# Mutations in a minibinder against a bacterial aminotransferase-fold enzyme

The surface covered by the binder comprised a helix with both nonpolar and charged side chains, the largely hydrophobic loop after it, and neighboring strands and helices. It belonged to the target, a bacterial pyridoxal phosphate-dependent enzyme of the aminotransferase class I/II fold. All structures and binding outcomes described here came from computation, not experiment.

Target sequence: LIGAISTLQSQTSSCPSSISQAAAAAALDGPQDFVRDSVAVYRERRDAALAGLGAVDGLEPIAPDGAFYLYVDCSGLIGLVRPDGRALEDDRDVTMFLLEEAGVAVIQGSAYGRSPFFRISFATDLDTIEQATAAVADAVARLERPAA

Starting 70-residue minibinder: QSKSRRELEAFAKRLEKREGKLSKEDRETARKFAKLMEKKDKTYHLHFADPDDAPEIIKLFREVIKRKEQ

The predicted pose of the binder on its target:
Amino acid sequence: LIGAISTLQSQTSSCPSSISQAAAAAALDGPQDFVRDSVAVYRERRDAALAGLGAVDGLEPIAPDGAFYLYVDCSGLIGLVRPDGRALEDDRDVTMFLLEEAGVAVIQGSAYGRSPFFRISFATDLDTIEQATAAVADAVARLERPAA
Amino acid sequence: QSKSRRELEAFAKRLEKREGKLSKEDRETARKFAKLMEKKDKTYHLHFADPDDAPEIIKLFREVIKRKEQ
Repeated sequence: LIGAISTLQSQTSSCPSSISQAAAAAALDGPQDFVRDSVAVYRERRDAALAGLGAVDGLEPIAPDGAFYLYVDCSGLIGLVRPDGRALEDDRDVTMFLLEEAGVAVIQGSAYGRSPFFRISFATDLDTIEQATAAVADAVARLERPAA
Repeated sequence: QSKSRRELEAFAKRLEKREGKLSKEDRETARKFAKLMEKKDKTYHLHFADPDDAPEIIKLFREVIKRKEQ
């Protein structure tokens, strides 16, 4: 599917064929198609995700250059302890934590050769981005430093 | 609570529609995850528009389910 069937997938972050991708996206689910959005809407969503995640202590988002994904350095969370006593030891633990406690599904960096990072899509509306980044901030605020 | 269940179930259906080929097991995994997380009284924000992420998201769901069942 991934290799042979990517014709309907959003590969548009650095791809020149935005018109055909807009037609494919319209066939899939309409207004959530990032390809149909103007450059200004793309930048607005990107900047909101960068600002929201950048305000979270322990996260350092990296500004993308045309990509629909945001890579986030989460090394500042490694070693922190969840309220139940479990430590976050790698980006897989961070990914699990964000899903369980913030309700935000992200892709761990080790799955694509970068660690400790995660990747998040911002191909969604601003309200969703703001709610998700706020949920991440709330979850991270509950982490504690390990005992000295 | 019912809002979080709806979001997770809608996400599973979106994955199924976009993939067109989600295995029965993958669909069951997504539904099991949604049921399991309904008990947590959390709002879920699944932020994926890209079908290429579906396999990794399903793997993540399996890991959470496994941890909760142990």

Each variant was made by mutating the running best, the best binder obtained up to that point.

## 1. p.Ala49Ile

Against the target, the p.Ala49Ile variant was predicted to perform on par with the running best. In the binder's loop, Ala49 had only grazed target Ser121 and Ala123, whereas isoleucine rested on target Ala105. The binder shifted and gained contacts elsewhere, without evident benefit, and the mutation was not kept.

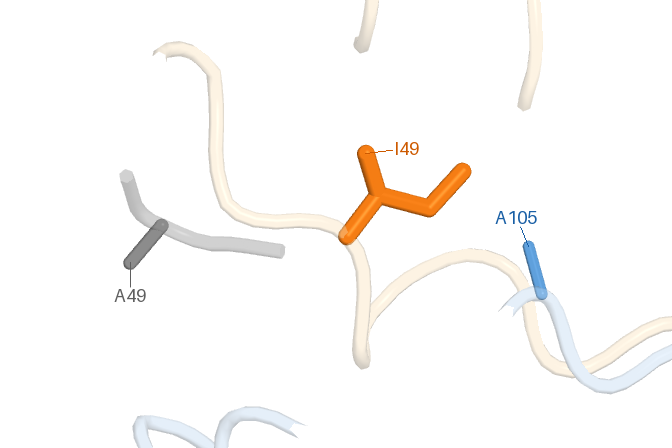
p.Ala49Ile near target Ala105, with the old binder laid onto the new pose (old side chain gray, new orange, target residues blue). In every panel, a dashed line is a polar contact in that particular model; the discussion ignores those that don't recur across predictions.

## 2. p.Leu46Phe

The predicted change in binding for p.Leu46Phe was negligible. Binder loop residue Leu46 had brushed target Leu99 and Gly103, and phenylalanine added only a glancing contact with target Ala105 as the binder shifted. The larger ring apparently found no pocket to fill, and leucine was retained.

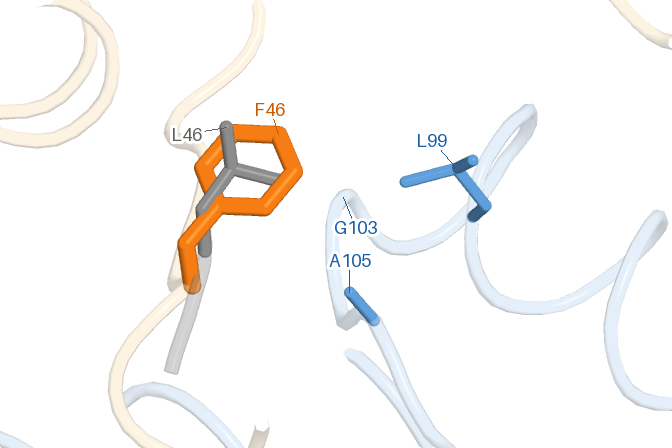
p.Leu46Phe with target Leu99, Gly103 and Ala105.

## 3. p.Asp53Met

When p.Asp53Met was introduced, modelled binding stayed about the same. Methionine preserved this loop position's packing against target Ile107 but could not form its salt bridge to target Arg119. Binder Asp50 took over that pairing, which may have offset the loss. The running best was unchanged.

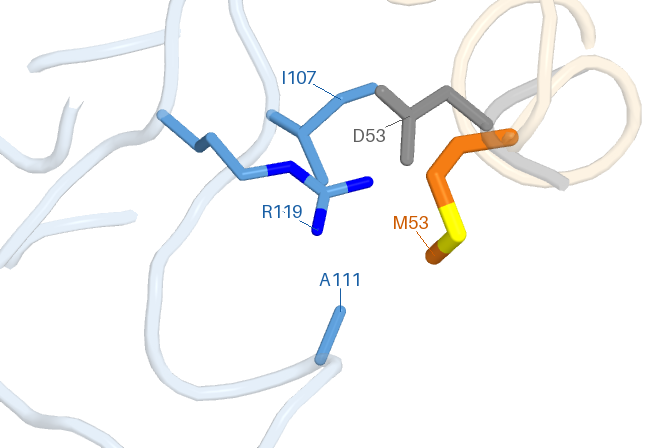
p.Asp53Met with target Ile107, Ala111 and Arg119, the old binder superimposed on the new pose.

## 4. p.Arg18Gly

With p.Arg18Gly, the binder was expected to hold the target much as the running best did. Arg18, in the binder's first helix, had formed a salt bridge with target Asp29, while glycine made no lasting contact. That charge pair seemed dispensable, but the mutation was not carried forward.

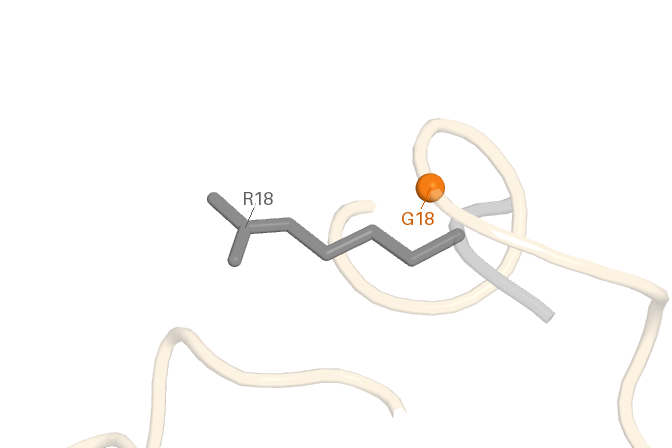
p.Arg18Gly, with the old binder superimposed and no target residue near enough to draw.

## 5. p.Ile57Ala

The binder was altered by p.Ile57Ala, and its predicted grip loosened. Ile57, in the binder's third helix, had lain against target Ala105 and Ile107. The variant could not be placed reliably on the target, so its contacts were unknown, although loss of hydrophobic bulk was a plausible cause. Isoleucine stayed.

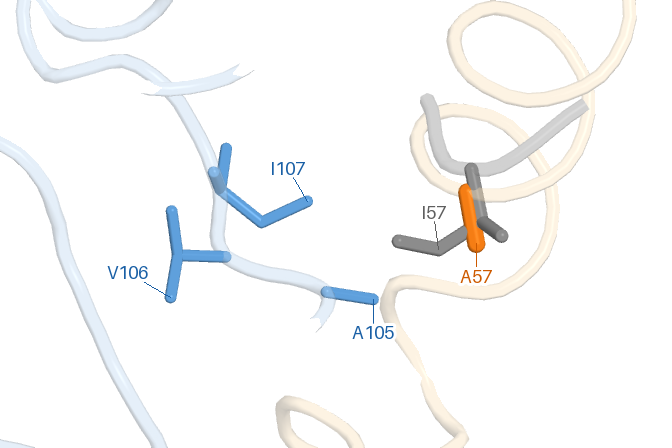
p.Ile57Ala with target Ala105, Val106 and Ile107.

## 6. p.Leu46Thr

The complex with the p.Leu46Thr variant was computed to be about as tight as the running best. In a shifted pose, the smaller, polar threonine skimmed target Gly103 and Ala105 in place of Leu99 and Gly103. As with phenylalanine, the side chain appeared to matter little, and the starting design remained the running best.

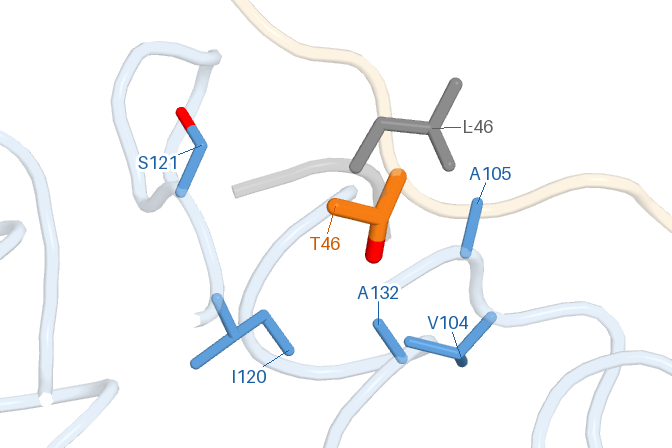
p.Leu46Thr with target Val104, Ala105, Ile120, Ser121 and Ala132, the old binder superimposed.

## 7. p.Tyr44Ile

Against the target, the p.Tyr44Ile variant was predicted to perform far better than the running best. Binder loop residue Tyr44 had pressed on target Gly103, which isoleucine scarcely reached. However, the binder resettled, bringing its His45 against target Gly103 and Val104 and its His47 against target Thr124.

The gain therefore seemed indirect: replacing the bulky ring with a β-branched side chain, which favors an extended backbone, may have helped the adjoining loop lie along the target. The mutation was carried forward.

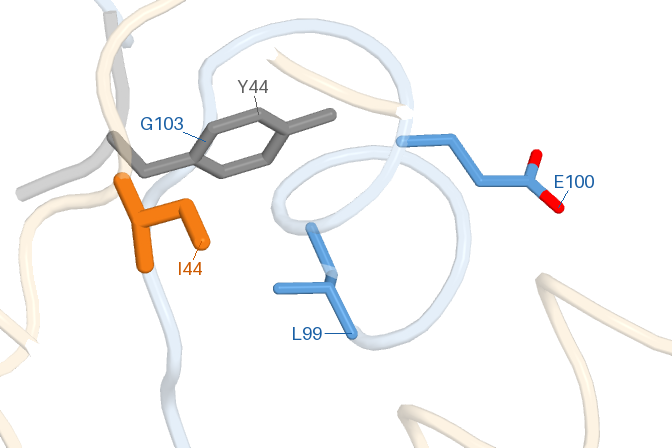
p.Tyr44Ile with target Leu99, Glu100 and Gly103.

## 8. p.Leu60Gln

For p.Leu60Gln, the computed change in binding was an increase. Leu60, in the binder's third helix, had packed against target Met96. Glutamine kept that contact and added hydrogen bonds to target Gln108 and the backbone of target Val106. Binder Glu56 also bonded to target Gln108, while binder Arg67 lost its packing on target Met96.

Glutamine probably suited this border between nonpolar and polar surface because its methylene groups could pack while its amide bonded. The mutation joined p.Tyr44Ile in the running best.

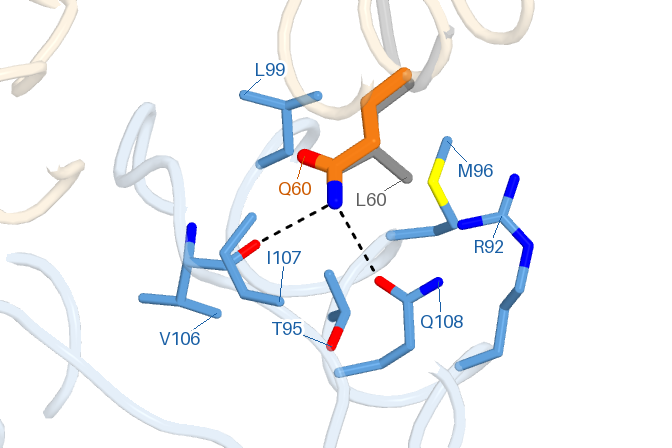
p.Leu60Gln with target residues including Met96, Val106 and Gln108.

## 9. p.His45Met and p.Ala49Gln

When p.His45Met and p.Ala49Gln were introduced together, predicted binding weakened greatly. Binder His45 had made backbone hydrogen bonds with target Gly103 and Ala105 and packed against target Gly103, Val104, Gln131 and Ala132. Methionine kept only the Gly103 bond and the Gln131 and Ala132 packing, while binder Gln49 grazed target Ser121.

The binder moved, and its Phe48 lost packing on target Val104 and Ile120 and a backbone bond to target Ser121. This variant alone could not apportion the loss between the mutations, and the pair was discarded.

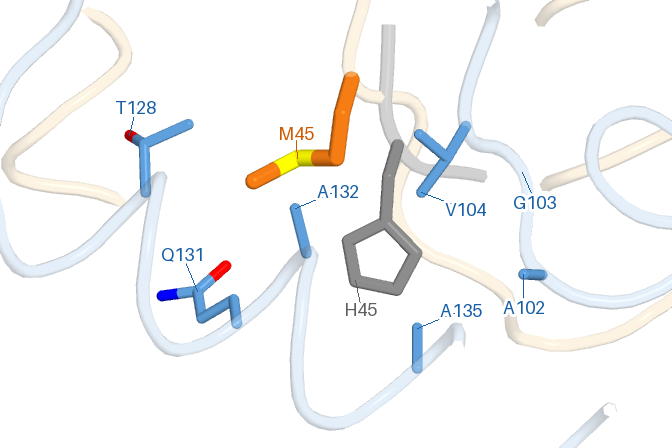
p.His45Met with target residues including Gly103, Val104, Gln131 and Ala132.

## 10. p.His45Arg

With p.His45Arg, the binder was expected to hold the target far more loosely. Arginine retained both backbone bonds and the packing on target Val104, but left target Gln131 and Ala132 for Ala135 and a bond to the Ala102 backbone. Binder Glu56 and Gln60 both lost their bonds to target Gln108. The long, charged side chain may have fitted poorly against the target helix, and it was not kept.

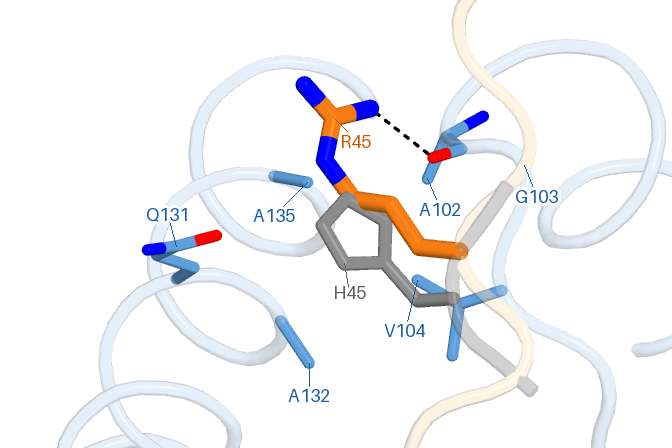
p.His45Arg with target residues including Ala102, Gln131, Ala132 and Ala135.

## 11. p.Leu46Val and p.Ala49Gln

The binder was altered by p.Leu46Val and p.Ala49Gln, and its modelled grip loosened. Both loop positions had touched the target only lightly. Now binder Val46 sat against target Ala105, and binder Gln49 against target Phe68. The accompanying shift cost binder His45 its packing on target Gly103, and binder Phe48 its packing on target Val104 and Ile120. These losses probably outweighed the gains, and neither mutation was retained.

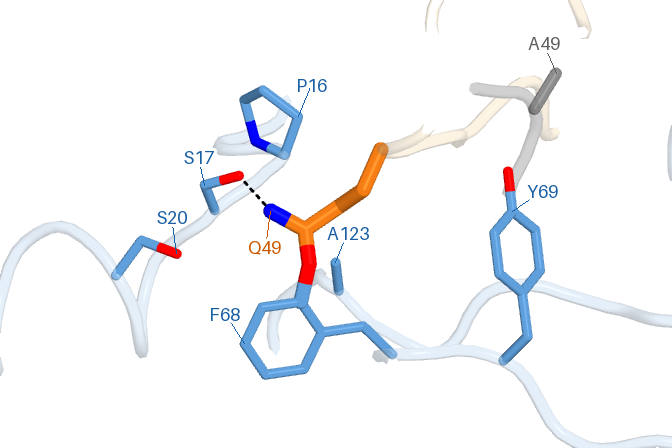
p.Ala49Gln with target residues including Phe68, Tyr69 and Ala123, the old binder superimposed.

## 12. p.Ala49Gln

The complex with the p.Ala49Gln variant was predicted to be much less tight than the running best. Alanine had brushed target Ala105 and Ser121, whereas glutamine lay on target Tyr69, and the displaced binder again lost the same His45 and Phe48 contacts. Glutamine alone thus sufficed for the disruption, perhaps through crowding, and valine may have softened the penalty in variant 11. Alanine stayed.

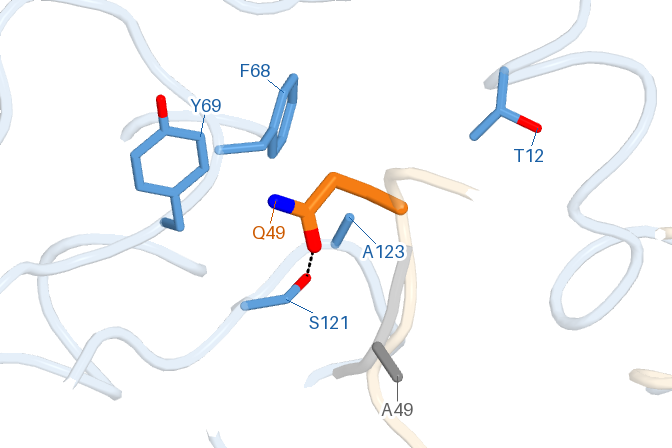
p.Ala49Gln with target residues including Phe68, Tyr69 and Ser121, the old binder superimposed.

## 13. p.His45Met

Against the target, the p.His45Met variant was predicted to perform worse than the running best. Methionine kept both backbone bonds and the contacts with target Gln131 and Ala132, but no longer packed against target Gly103 or Val104. A shift also brought binder Lys59 near the similarly charged target Arg92. Either change could have contributed, and the variant was set aside.

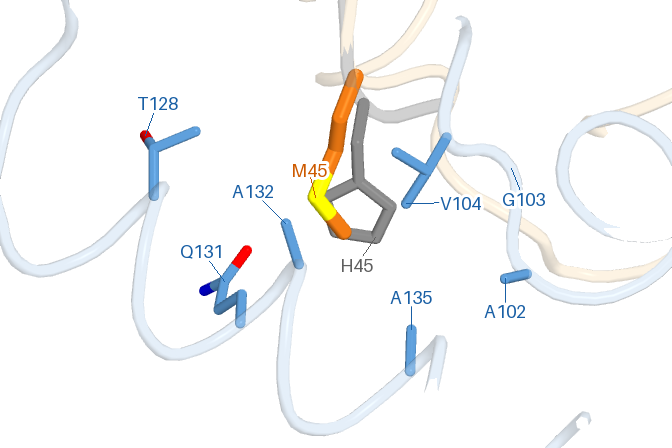
p.His45Met with target residues including Gly103, Val104, Gln131 and Ala132.

## 14. p.Ser4Asn and p.His45Met

For p.Ser4Asn combined with p.His45Met, the predicted change in binding was an increase. Binder Met45 preserved histidine's two backbone bonds and its packing on target Val104, Gln131 and Ala132. Elsewhere, binder Asp53 gained a hydrogen bond to target Tyr112 and binder Arg67 met target Arg86, although binder Ile57 and Val64 lost some packing.

Only p.Ser4Asn distinguished this design from variant 13, yet neither serine nor asparagine at that first-helix position engaged the target consistently. Its contacts did not explain the reversal, and it was never tested without Met45 in the binder. Both mutations were carried forward.

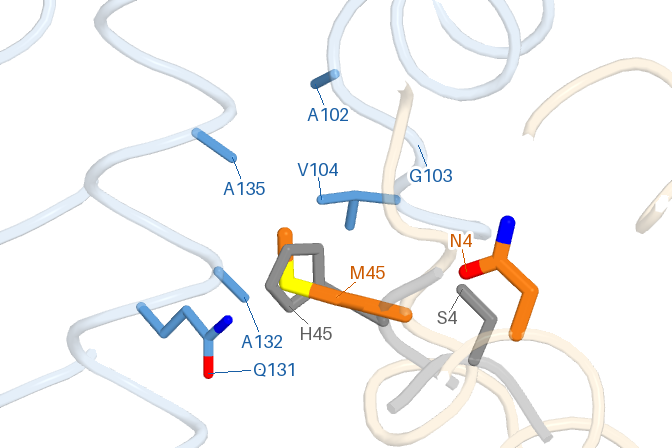
p.His45Met and p.Ser4Asn, with target residues including Gly103, Val104, Gln131 and Ala132.

## 15. p.Ala49Gln

When p.Ala49Gln was introduced into the new running best, computed binding weakened sharply. Where alanine had grazed target Ala105, glutamine also skimmed target Tyr69, Ile107, Ile120 and Ser121 without settling on any. Binder Phe48 lost its packing on target Val104 and its backbone bond to target Ser121, again suggesting that glutamine disturbed its neighbor. The mutation was dropped.

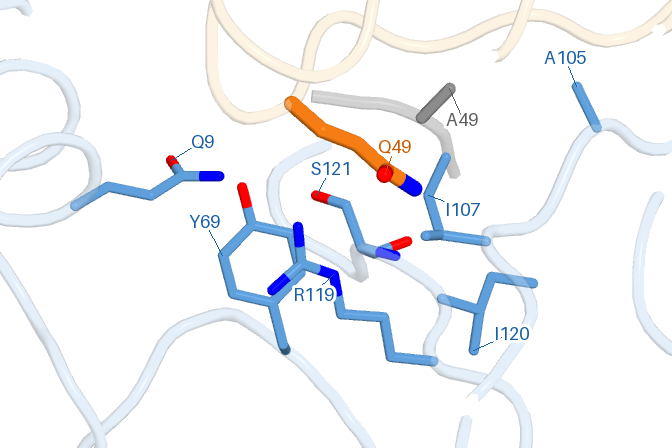
p.Ala49Gln with target residues including Tyr69, Ala105 and Ser121, the old binder superimposed.

## 16. p.Phe48Lys

With p.Phe48Lys, the binder was expected to hold the target much more loosely. Binder loop residue Phe48 had nestled among target Val104, Ile120, Ile129 and Ala132, its backbone bonded to that of target Ser121. Lysine merely brushed target Ser121, Ala123 and Thr124, and the shifted binder lost its bonds to target Gln108. A charged side chain was presumably unsuited to this hydrophobic pocket, and phenylalanine was retained.

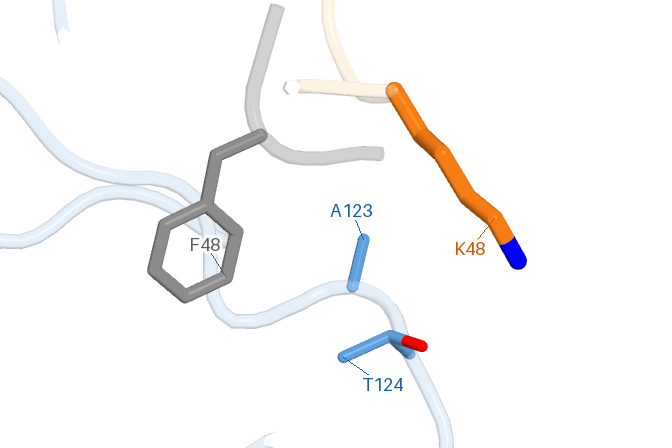
p.Phe48Lys with target Ala123 and Thr124, the old binder superimposed.

## 17. p.Arg18Glu

The binder was altered by p.Arg18Glu, and its predicted grip slackened. By this stage binder Arg18 had no stable target contact, and glutamate made none either. Binder Asp53 lost its bond to target Tyr112, but contacts at the mutated site offered no explanation. Because glycine had been tolerated in the starting design, the added negative charge may have mattered more than the loss of arginine. The running best stood.

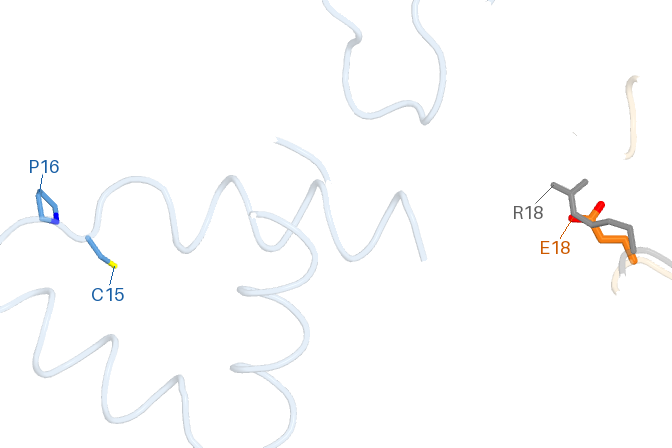
p.Arg18Glu with target Cys15 and Pro16.

## 18. p.Met37Leu

The complex with the p.Met37Leu variant was modelled as far less tight than the running best. Met37, in the binder's second helix, had lightly touched target Leu99, Glu100 and Gly103. Leucine grazed only the first two, and binder Asp53 lost its bond to target Tyr112. These modest changes did not account for so large an effect, although branched leucine may have fitted less well than flexible methionine. Methionine stayed.

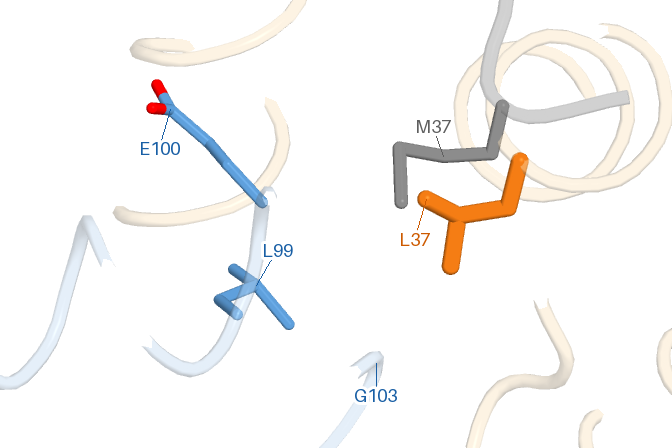
p.Met37Leu with target Leu99, Glu100 and Gly103.

## 19. p.Lys40Arg

Against the target, the p.Lys40Arg variant was predicted to perform on par with the running best. Arginine preserved the salt bridge from the binder's second helix to target Glu101 and added a hydrogen bond to the target Glu100 backbone, while binder Lys42 lost its packing on target Glu101. Either positive residue seemed adequate, and lysine was kept.

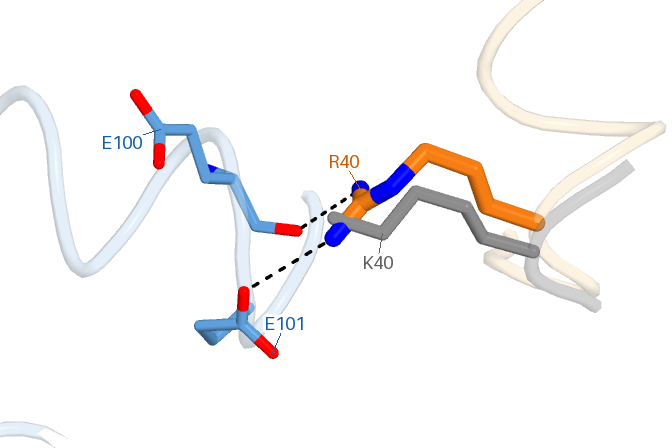
p.Lys40Arg with target Glu100 and Glu101.

## The final design and the target's preferences

The overall best was variant 14, carrying p.Ser4Asn, p.Tyr44Ile, p.His45Met and p.Leu60Gln. It was predicted to bind far better than the starting design, and its interface was modelled with confidence.

Final sequence: QSKNRRELEAFAKRLEKREGKLSKEDRETARKFAKLMEKKDKTIMLHFADPDDAPEIIKQFREVIKRKEQ

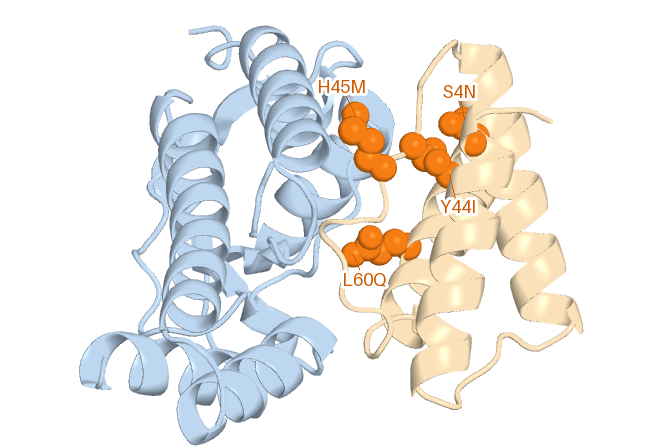
The whole final complex, with the target pale blue, the binder pale orange and side chains that differ from the start as orange spheres.

The predictions favored a binder loop whose backbone bonded to target Gly103, Ala105 and Ser121, with binder Phe48 seated in the hydrophobic pocket. Within that loop, isoleucine was preferred to tyrosine at position 44, and alanine sufficed at 49. Position 45 did best when it packed against target Val104, Gln131 and Ala132 together, as histidine did, and as methionine did only alongside binder Asn4.

On the binder's helices, the predictions favored hydrophobic bulk at position 57 and a glutamine at 60 that could both pack on target Met96 and bond to target Gln108. Either lysine or arginine at binder position 40 paired with target Glu101.

The binder substitutions most strongly disfavored were lysine at 48, glutamine at 49, arginine at 45 and leucine at 37, followed by alanine at 57 and glutamate at 18. New contacts brought no predicted benefit when they came at the expense of binder Phe48 and its place in the pocket.